An exposed β-strand edge is an awkward thing to bind. Its backbone offers hydrogen bonds that water already satisfies, so a partner must pair with the strand and also suit the mixture of greasy, polar and charged side chains around it. This site on the ribosome-associated translation inhibitor RaiA, from Rikenellaceae, consists of such a strand, the loop after it and part of a helix. The starting design, a 67-residue minibinder, lays its third strand along that edge.

Target sequence: MNVQIQSVKFDAGQQLLDFIQKKMDRLDRFVDERAGDVEVVLRLDPDSEKGNKVVVVSLHVPGSDIRVEERAFTFEEAIDNSMDVIKRQLEKAKAKFEK

Starting binder: MKITFRKEKTENGYIYLLEIIYEDENGNINDEDSDYRTYYMPFPEDTPEAEAEVRRKFEKIIEKAKQ

Co-folded model of the target and the binder:
Amino acid sequence: MNVQIQSVKFDAGQQLLDFIQKKMDRLDRFVDERAGDVEVVLRLDPDSEKGNKVVVVSLHVPGSDIRVEERAFTFEEAIDNSMDVIKRQLEKAKAKFEK
Amino acid sequence: MKITFRKEKTENGYIYLLEIIYEDENGNINDEDSDYRTYYMPFPEDTPEAEAEVRRKFEKIIEKAKQ
Repeated sequence: MNVQIQSVKFDAGQQLLDFIQKKMDRLDRFVDERAGDVEVVLRLDPDSEKGNKVVVVSLHVPGSDIRVEERAFTFEEAIDNSMDVIKRQLEKAKAKFEK
Repeated sequence: MKITFRKEKTENGYIYLLEIIYEDENGNINDEDSDYRTYYMPFPEDTPEAEAEVRRKFEKIIEKAKQ
């Protein structure tokens, strides 16, 4: 599974990119080879009490288009939060195709 | 529009970067008001297969940006 990361109107630091790669690589355990690439969009969005870091993670698997948006005070926290949601949706999608 | 493509070594392997920057009619780069984007594709190994896949995907992104 390949990872594509996009930053909107800013450049992501190398430590953040490495963190995202490591987290997204762990999704390989929850998908098979039929899964599409994972796309991660990083943007800054002011005016939020929950933080200004926004992450959108998108992944297409057989039977489901998974898209999760998380907001936090750091991109790393938003990524971690999205991982929990994505894993649950991947398990649901896998269960639908076992039959 | 100005397009850069490069590959950098990382702690976890390699990362391919595509940057798309809008230029005006005079070749000047619009900075804060431009809709510039940086795309990153990390790979654990620098193989000919990985580079080919990156170039194919970046070419699609570039074509879409020209619309």

All structures and changes in binding described here come from computation, with nothing measured. Each mutant is made from the running best, initially the starting design, and compared with it.

## Mutant 1: Y40M

The binder's Tyr40, on the third strand, pairs its backbone with target Ile5, packs against Ile5, Ala12 and Leu17, and hydrogen bonds to Ser7 and the Ala12 backbone. With Y40M, predicted binding is unchanged, and the starting design stays. Methionine keeps the pairing and lies against Ile5, Gln6, Ser7 and Leu17. Its flexible, nonpolar chain may pack well enough to offset the lost side-chain hydrogen bonds.

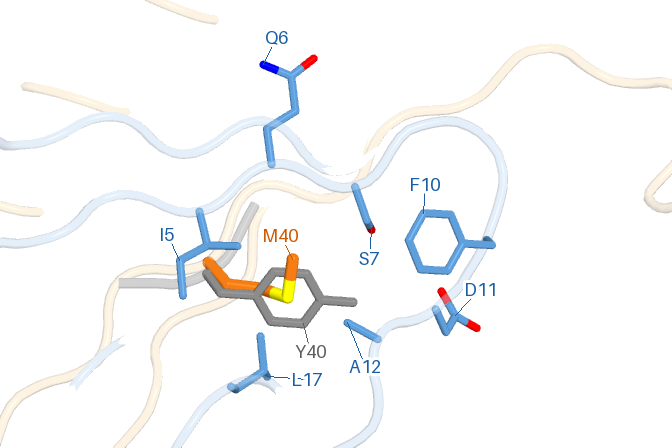
Y40M near target Ile5, Ser7, Ala12 and Leu17, with the old side chain gray, the new one orange and target residues blue. The close-ups each come from a single predicted structure, whose polar contacts are dashed; some don't hold up in repeat predictions, and the text doesn't count them.

## Mutant 2: D35Y

D35Y replaces the binder's Asp35, a third-strand residue that only grazes target Lys9. The mutant is predicted to bind more weakly and is dropped. It has no reliable modelled pose, so the cause is uncertain, though a small acid may suit the neighbourhood of a lysine better than a ring does.

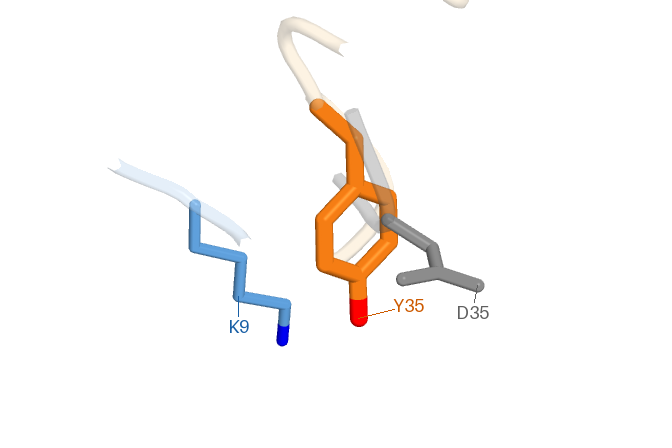
D35Y laid onto the earlier design's pose, beside target Lys9.

## Mutant 3: E11D

Glu11, in a binder loop, sits near the similarly charged target Asp18. Shortening it with E11D makes no difference to predicted binding, and the swap is not kept. The aspartate has no lasting target contact, which suggests that the repulsion costs little.

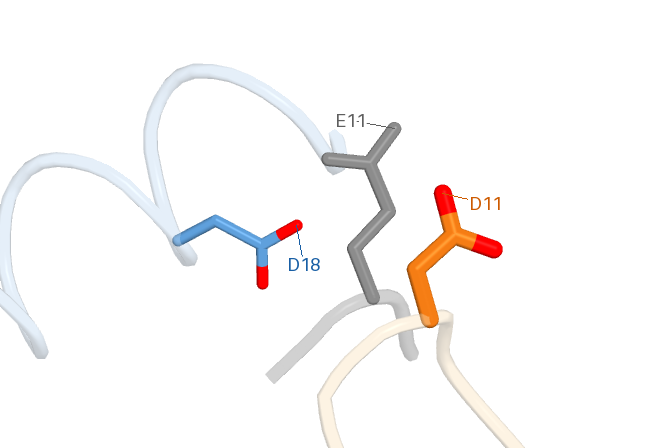
E11D with target Asp18.

## Mutant 4: S34W

The binder's Ser34, in the loop before the third strand, brushes target Lys9. S34W reduces predicted binding and is discarded. The mutant cannot be placed on the target with confidence, leaving no contacts to interpret. Tryptophan may be too bulky for this loop.

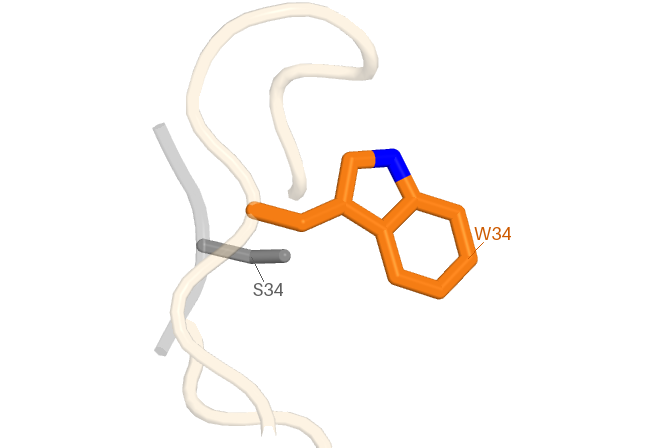
S34W, with no target residue close enough to be drawn.

## Mutant 5: P42L

Pro42, at the far end of the binder's third strand, rests on Gln21 of the target helix. With P42L, predicted binding is greatly improved, and this mutant becomes the running best. Leucine reaches Leu17 as well as Gln21, probably covering more of the helix's nonpolar surface. Elsewhere, binder Asn12 gains a hydrogen bond to Asp18, Glu11 is no longer near that acid, and Tyr40 adds packing on Gln6 and Ser7, so the benefit may extend beyond the leucine itself.

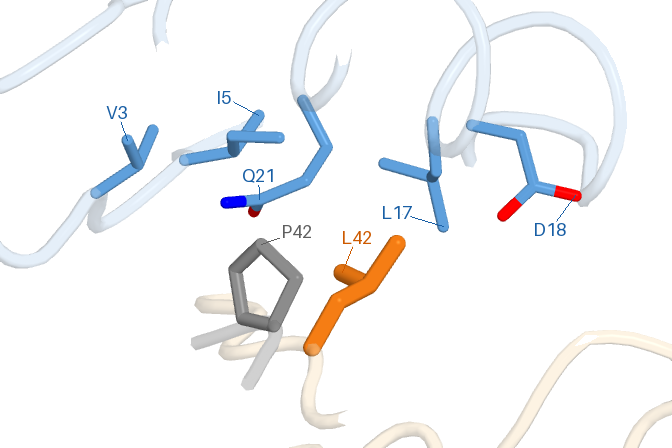
P42L among target Ile5, Leu17, Asp18 and Gln21.

## Mutant 6: Y40W

Y40W enlarges the binder's Tyr40, which packs on target Ile5, Gln6, Ser7, Ala12 and Leu17 and hydrogen bonds to Ser7 and Ala12. Predicted binding is reduced, so tyrosine stays. Tryptophan keeps the backbone pairing and reaches Asp11, but the side-chain hydrogen bonds vanish and binder Ile15 loses Leu17. Since methionine manages without those bonds, crowding by the larger ring is the likelier cause.

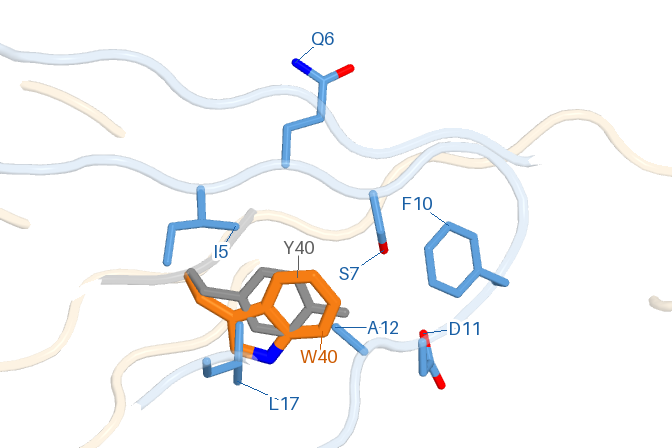
Y40W near target Ile5, Ser7, Asp11, Ala12 and Leu17.

## Mutant 7: D35F

In the running best, binder Asp35 packs against target Lys9. The D35F mutant is predicted to bind more weakly and is set aside. Phenylalanine finds no steady partner on the target. Both aromatic swaps here remove a negative charge near the lysine and add bulk, and either change could be responsible.

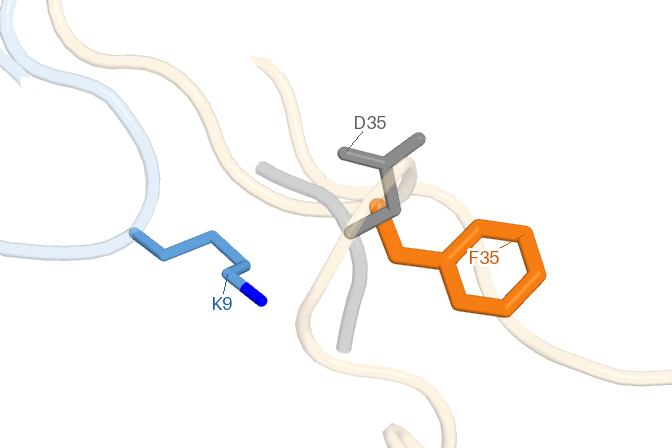
D35F beside target Lys9.

## Mutant 8: Y40I

Y40I puts a β-branched side chain in place of binder Tyr40, which spans target Ile5, Ala12 and Leu17. Predicted binding is sharply reduced, no dependable pose emerges, and the swap is rejected. Isoleucine carries its bulk close to the backbone and may lack the reach of tyrosine or methionine. Being hydrophobic is apparently not enough.

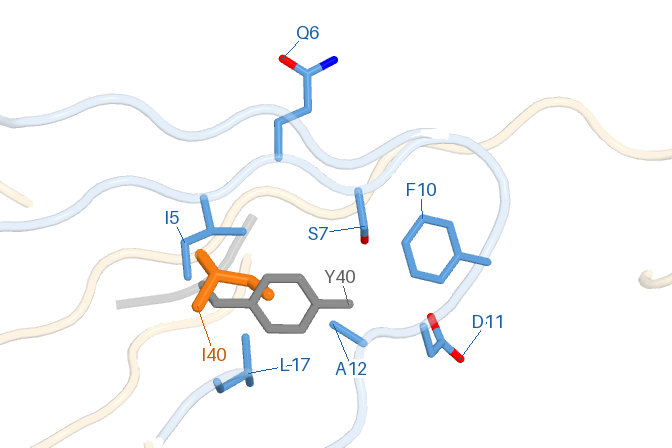
Y40I near target Ile5, Ser7, Ala12 and Leu17.

## Mutant 9: E11N

The binder's Glu11 now just skims target Gln14. E11N removes its charge and leaves predicted binding unchanged, so the running best stands. Asparagine makes the same faint contact, consistent with a position on the fringe of the interface.

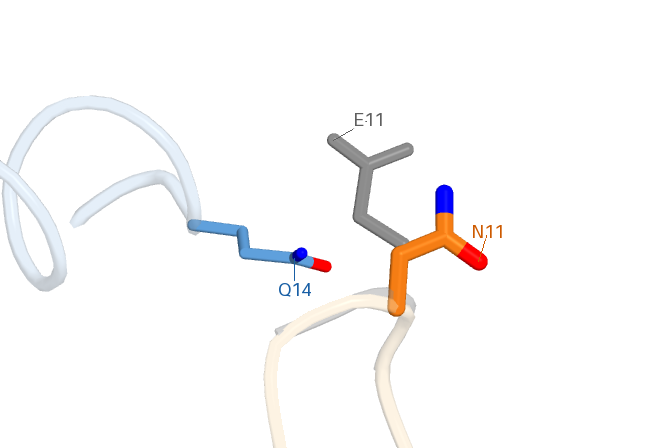
E11N beside target Gln14.

## Mutant 10: I15T

Ile15, on the binder's second strand, packs against target Leu17. Predicted binding holds steady with I15T, which is not carried forward. Threonine gives up that packing and hydrogen bonds to Gln14, plausibly an even trade on a helix face with both polar and nonpolar groups.

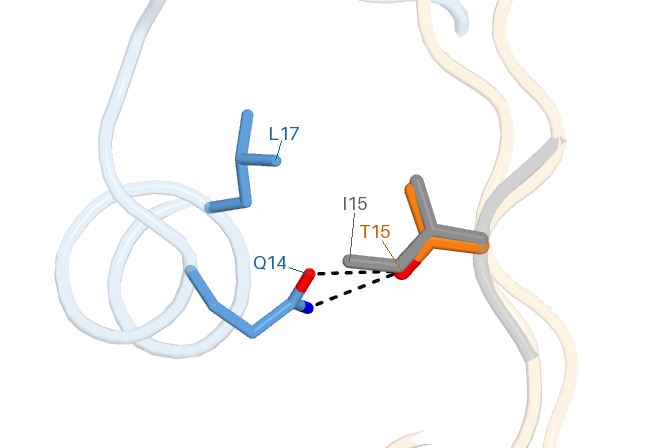
I15T with target Gln14 and Leu17.

## Mutant 11: K57R

Lys57, on the binder's helix, forms a salt bridge with target Asp37. The K57R mutant is predicted to bind about as tightly, and lysine remains. Arginine preserves the bridge and also packs on Asp37, so either positive side chain seems to serve.

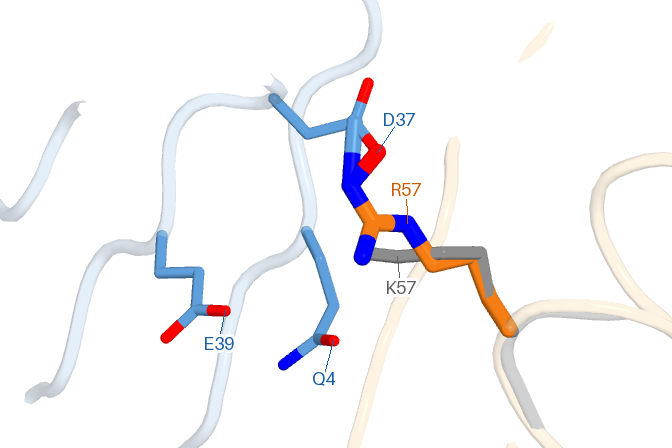
K57R near target Gln4, Asp37 and Glu39.

## Mutant 12: L42I

L42I changes the branching of binder Leu42, which lies on target Leu17 and Gln21. Predicted binding is unchanged, and leucine is retained. Isoleucine touches the same residues, suggesting that this patch accepts an aliphatic side chain of this size in either shape.

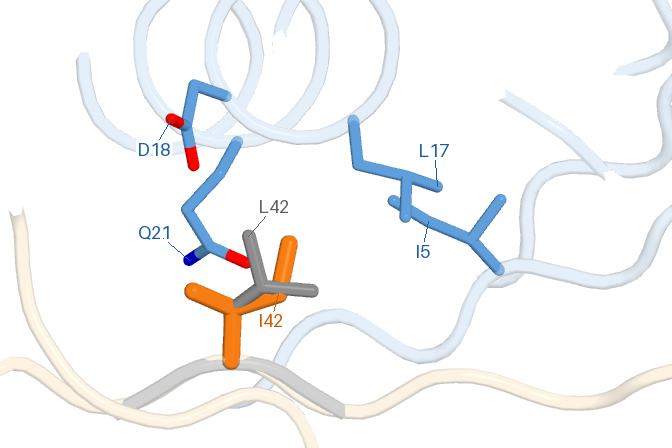
L42I among target Ile5, Leu17, Asp18 and Gln21.

## Mutant 13: T38N

Midway along the binder's third strand, Thr38 pairs its backbone with target Ser7 and hydrogen bonds to Asp11. T38N improves predicted binding and gives the new running best. Asparagine makes the same contacts, so these alone do not explain the gain. A small repositioning may contribute: binder Tyr36 gains a hydrogen bond to Asp11 and Ile15 meets Gln14, while Tyr40 stops packing on Gln6 and Ser7.

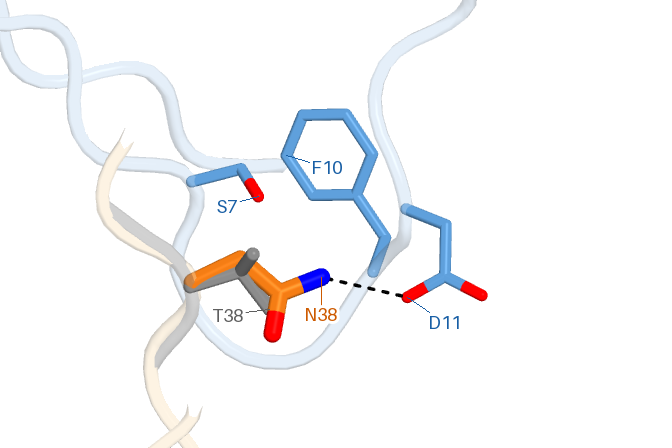
T38N with target Ser7, Phe10 and Asp11.

## Mutant 14: K57R

K57R returns in a new setting, where binder Lys57 packs on target Gln4 and forms salt bridges with Asp37 and Glu39. Again predicted binding does not move, and the swap is left out. Arginine packs on Gln4 and hydrogen bonds to it but loses the bridges, so these particular ion pairs appear replaceable.

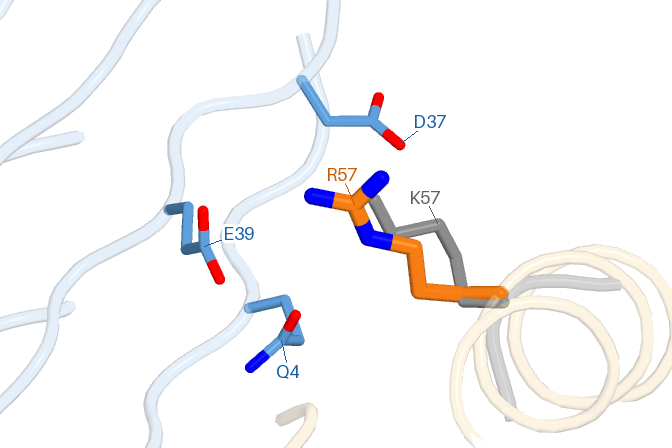
K57R near target Gln4, Asp37 and Glu39.

## Mutant 15: Y36D

The binder's third-strand Tyr36 pairs with the backbone of target Lys9, packs on Lys9 and Phe10, and hydrogen bonds to Asp11 and the Phe10 backbone. The Y36D mutant is predicted to bind far more weakly and is dropped. Aspartate retains only the backbone pairing. Binder Asn38 and Leu42 pick up contacts, but Asn12, Ile15 and Arg37 lose some. The ring probably anchors this end of the strand, and an acid may also be unwelcome near Asp11.

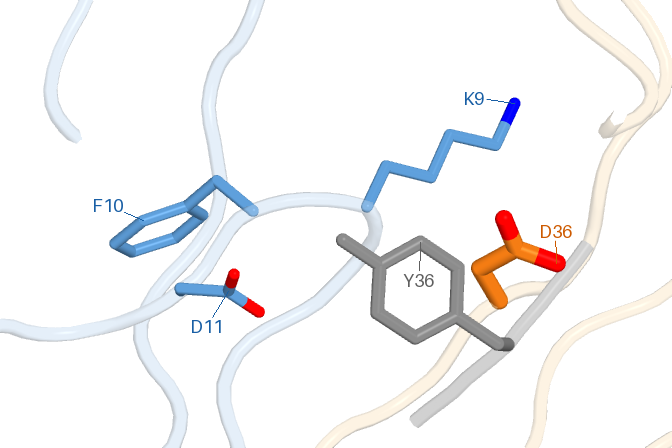
Y36D with target Lys9, Phe10 and Asp11.

## Mutant 16: S34P

S34P places proline at binder Ser34, still in only glancing contact with target Lys9. Predicted binding is improved, making this the running best. Proline hardly touches Lys9 either, but neighbouring binder Asp33 now forms a salt bridge with it. By restricting the backbone, proline may hold the loop in a favorable shape without tryptophan's bulk.

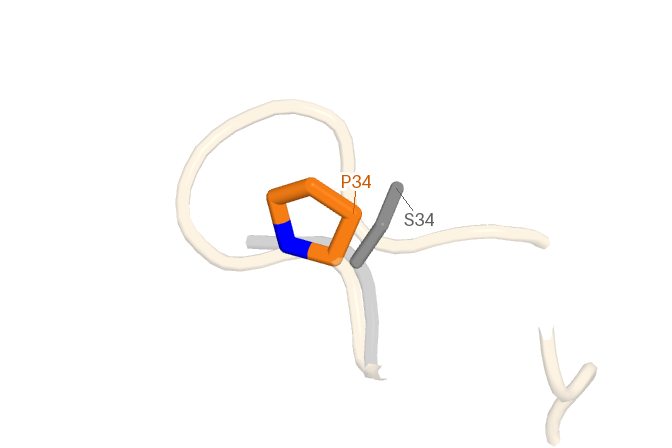
S34P, with no target residue near enough to be drawn.

## Mutant 17: R37F

Arg37, on the binder's third strand, lies across target Gln6 and Val8. Predicted binding is reduced by R37F, so arginine stays. Phenylalanine keeps only Val8. Binder Lys57 also shifts from Gln4 and Glu39 toward Asp37, and Leu42 loses a contact with Asp18. A long, flexible chain with a polar tip likely fits this partly polar surface better than a rigid ring.

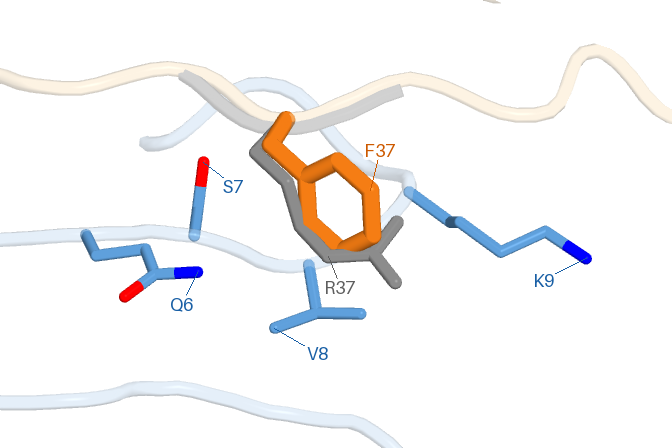
R37F with target Gln6, Ser7, Val8 and Lys9.

## Mutant 18: D33Y

D33Y replaces the binder's loop residue Asp33, the salt-bridge partner of target Lys9. The mutant is predicted to bind about equally well and is not adopted. Tyrosine makes no persistent target contact, while binder Lys57 gains packing on Asp37 and Leu42 loses it on Asp18. The bridge seems dispensable, and so is unlikely to be the main reason Pro34 helps.

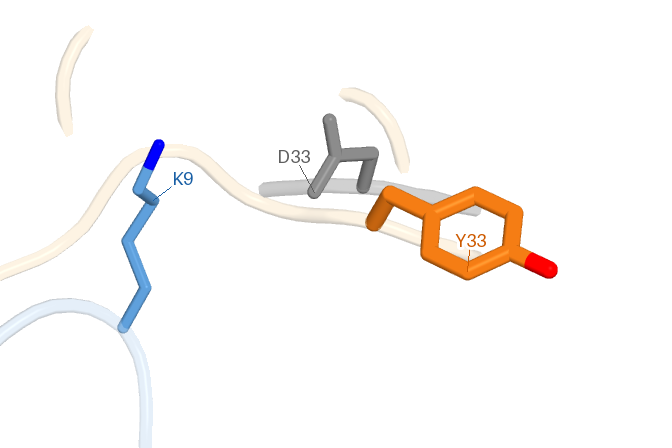
D33Y beside target Lys9.

## Mutant 19: Y39T

The binder's third-strand Tyr39 packs against target Gln6. With Y39T, predicted binding is greatly reduced, and the swap is rejected. No trustworthy pose results, and the modest contact lost hardly explains so large an effect. The ring may also support the binder's own fold.

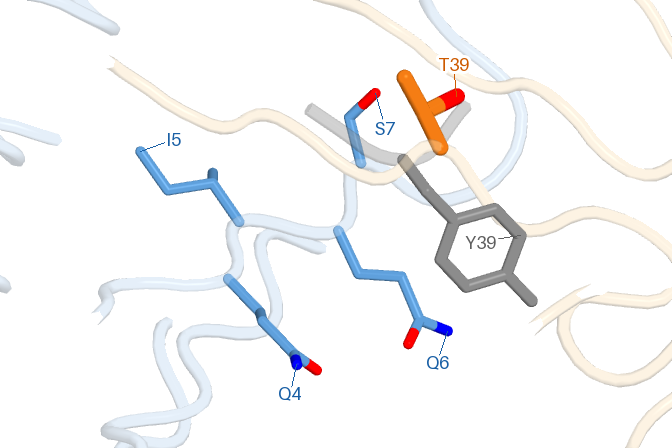
Y39T with target Gln4, Ile5, Gln6 and Ser7.

## What the target wants

The best design overall carries P42L, T38N and S34P. It has a confidently modelled interface and is predicted to bind much more tightly than the starting design.

Final binder: MKITFRKEKTENGYIYLLEIIYEDENGNINDEDPDYRNYYMLFPEDTPEAEAEVRRKFEKIIEKAKQ

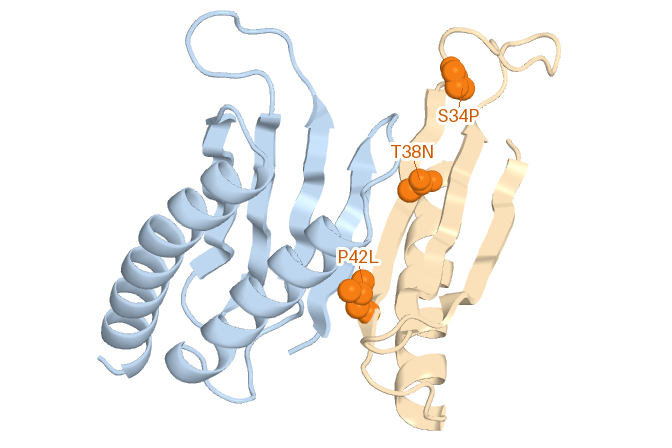
The final complex, with the target pale blue, the binder pale orange and side chains that differ from the start as orange spheres.

The predictions favor a binder strand whose positions 36, 38 and 40 pair with the backbones of target Lys9, Ser7 and Ile5. Position 36 does well with tyrosine against Lys9 and Phe10, and position 38 prefers asparagine to threonine beside Asp11. Position 40 needs a side chain that reaches Ile5 and Leu17 without crowding, such as tyrosine or, in the starting design, methionine. Between them, Arg37 and Tyr39 cover Gln6 and are worth keeping. The largest predicted gain comes at position 42, where leucine or isoleucine covers target Leu17 and Gln21. Proline is favored in the loop at 34.

The binder's edges are more forgiving, with the swaps at 11, 15, 33 and 57 leaving predicted binding unchanged. The predictions argue against tryptophan at 34 or 40, aromatic rings at 35, phenylalanine at 37, and above all against shortening the strand's tyrosines to aspartate at 36, threonine at 39 or isoleucine at 40.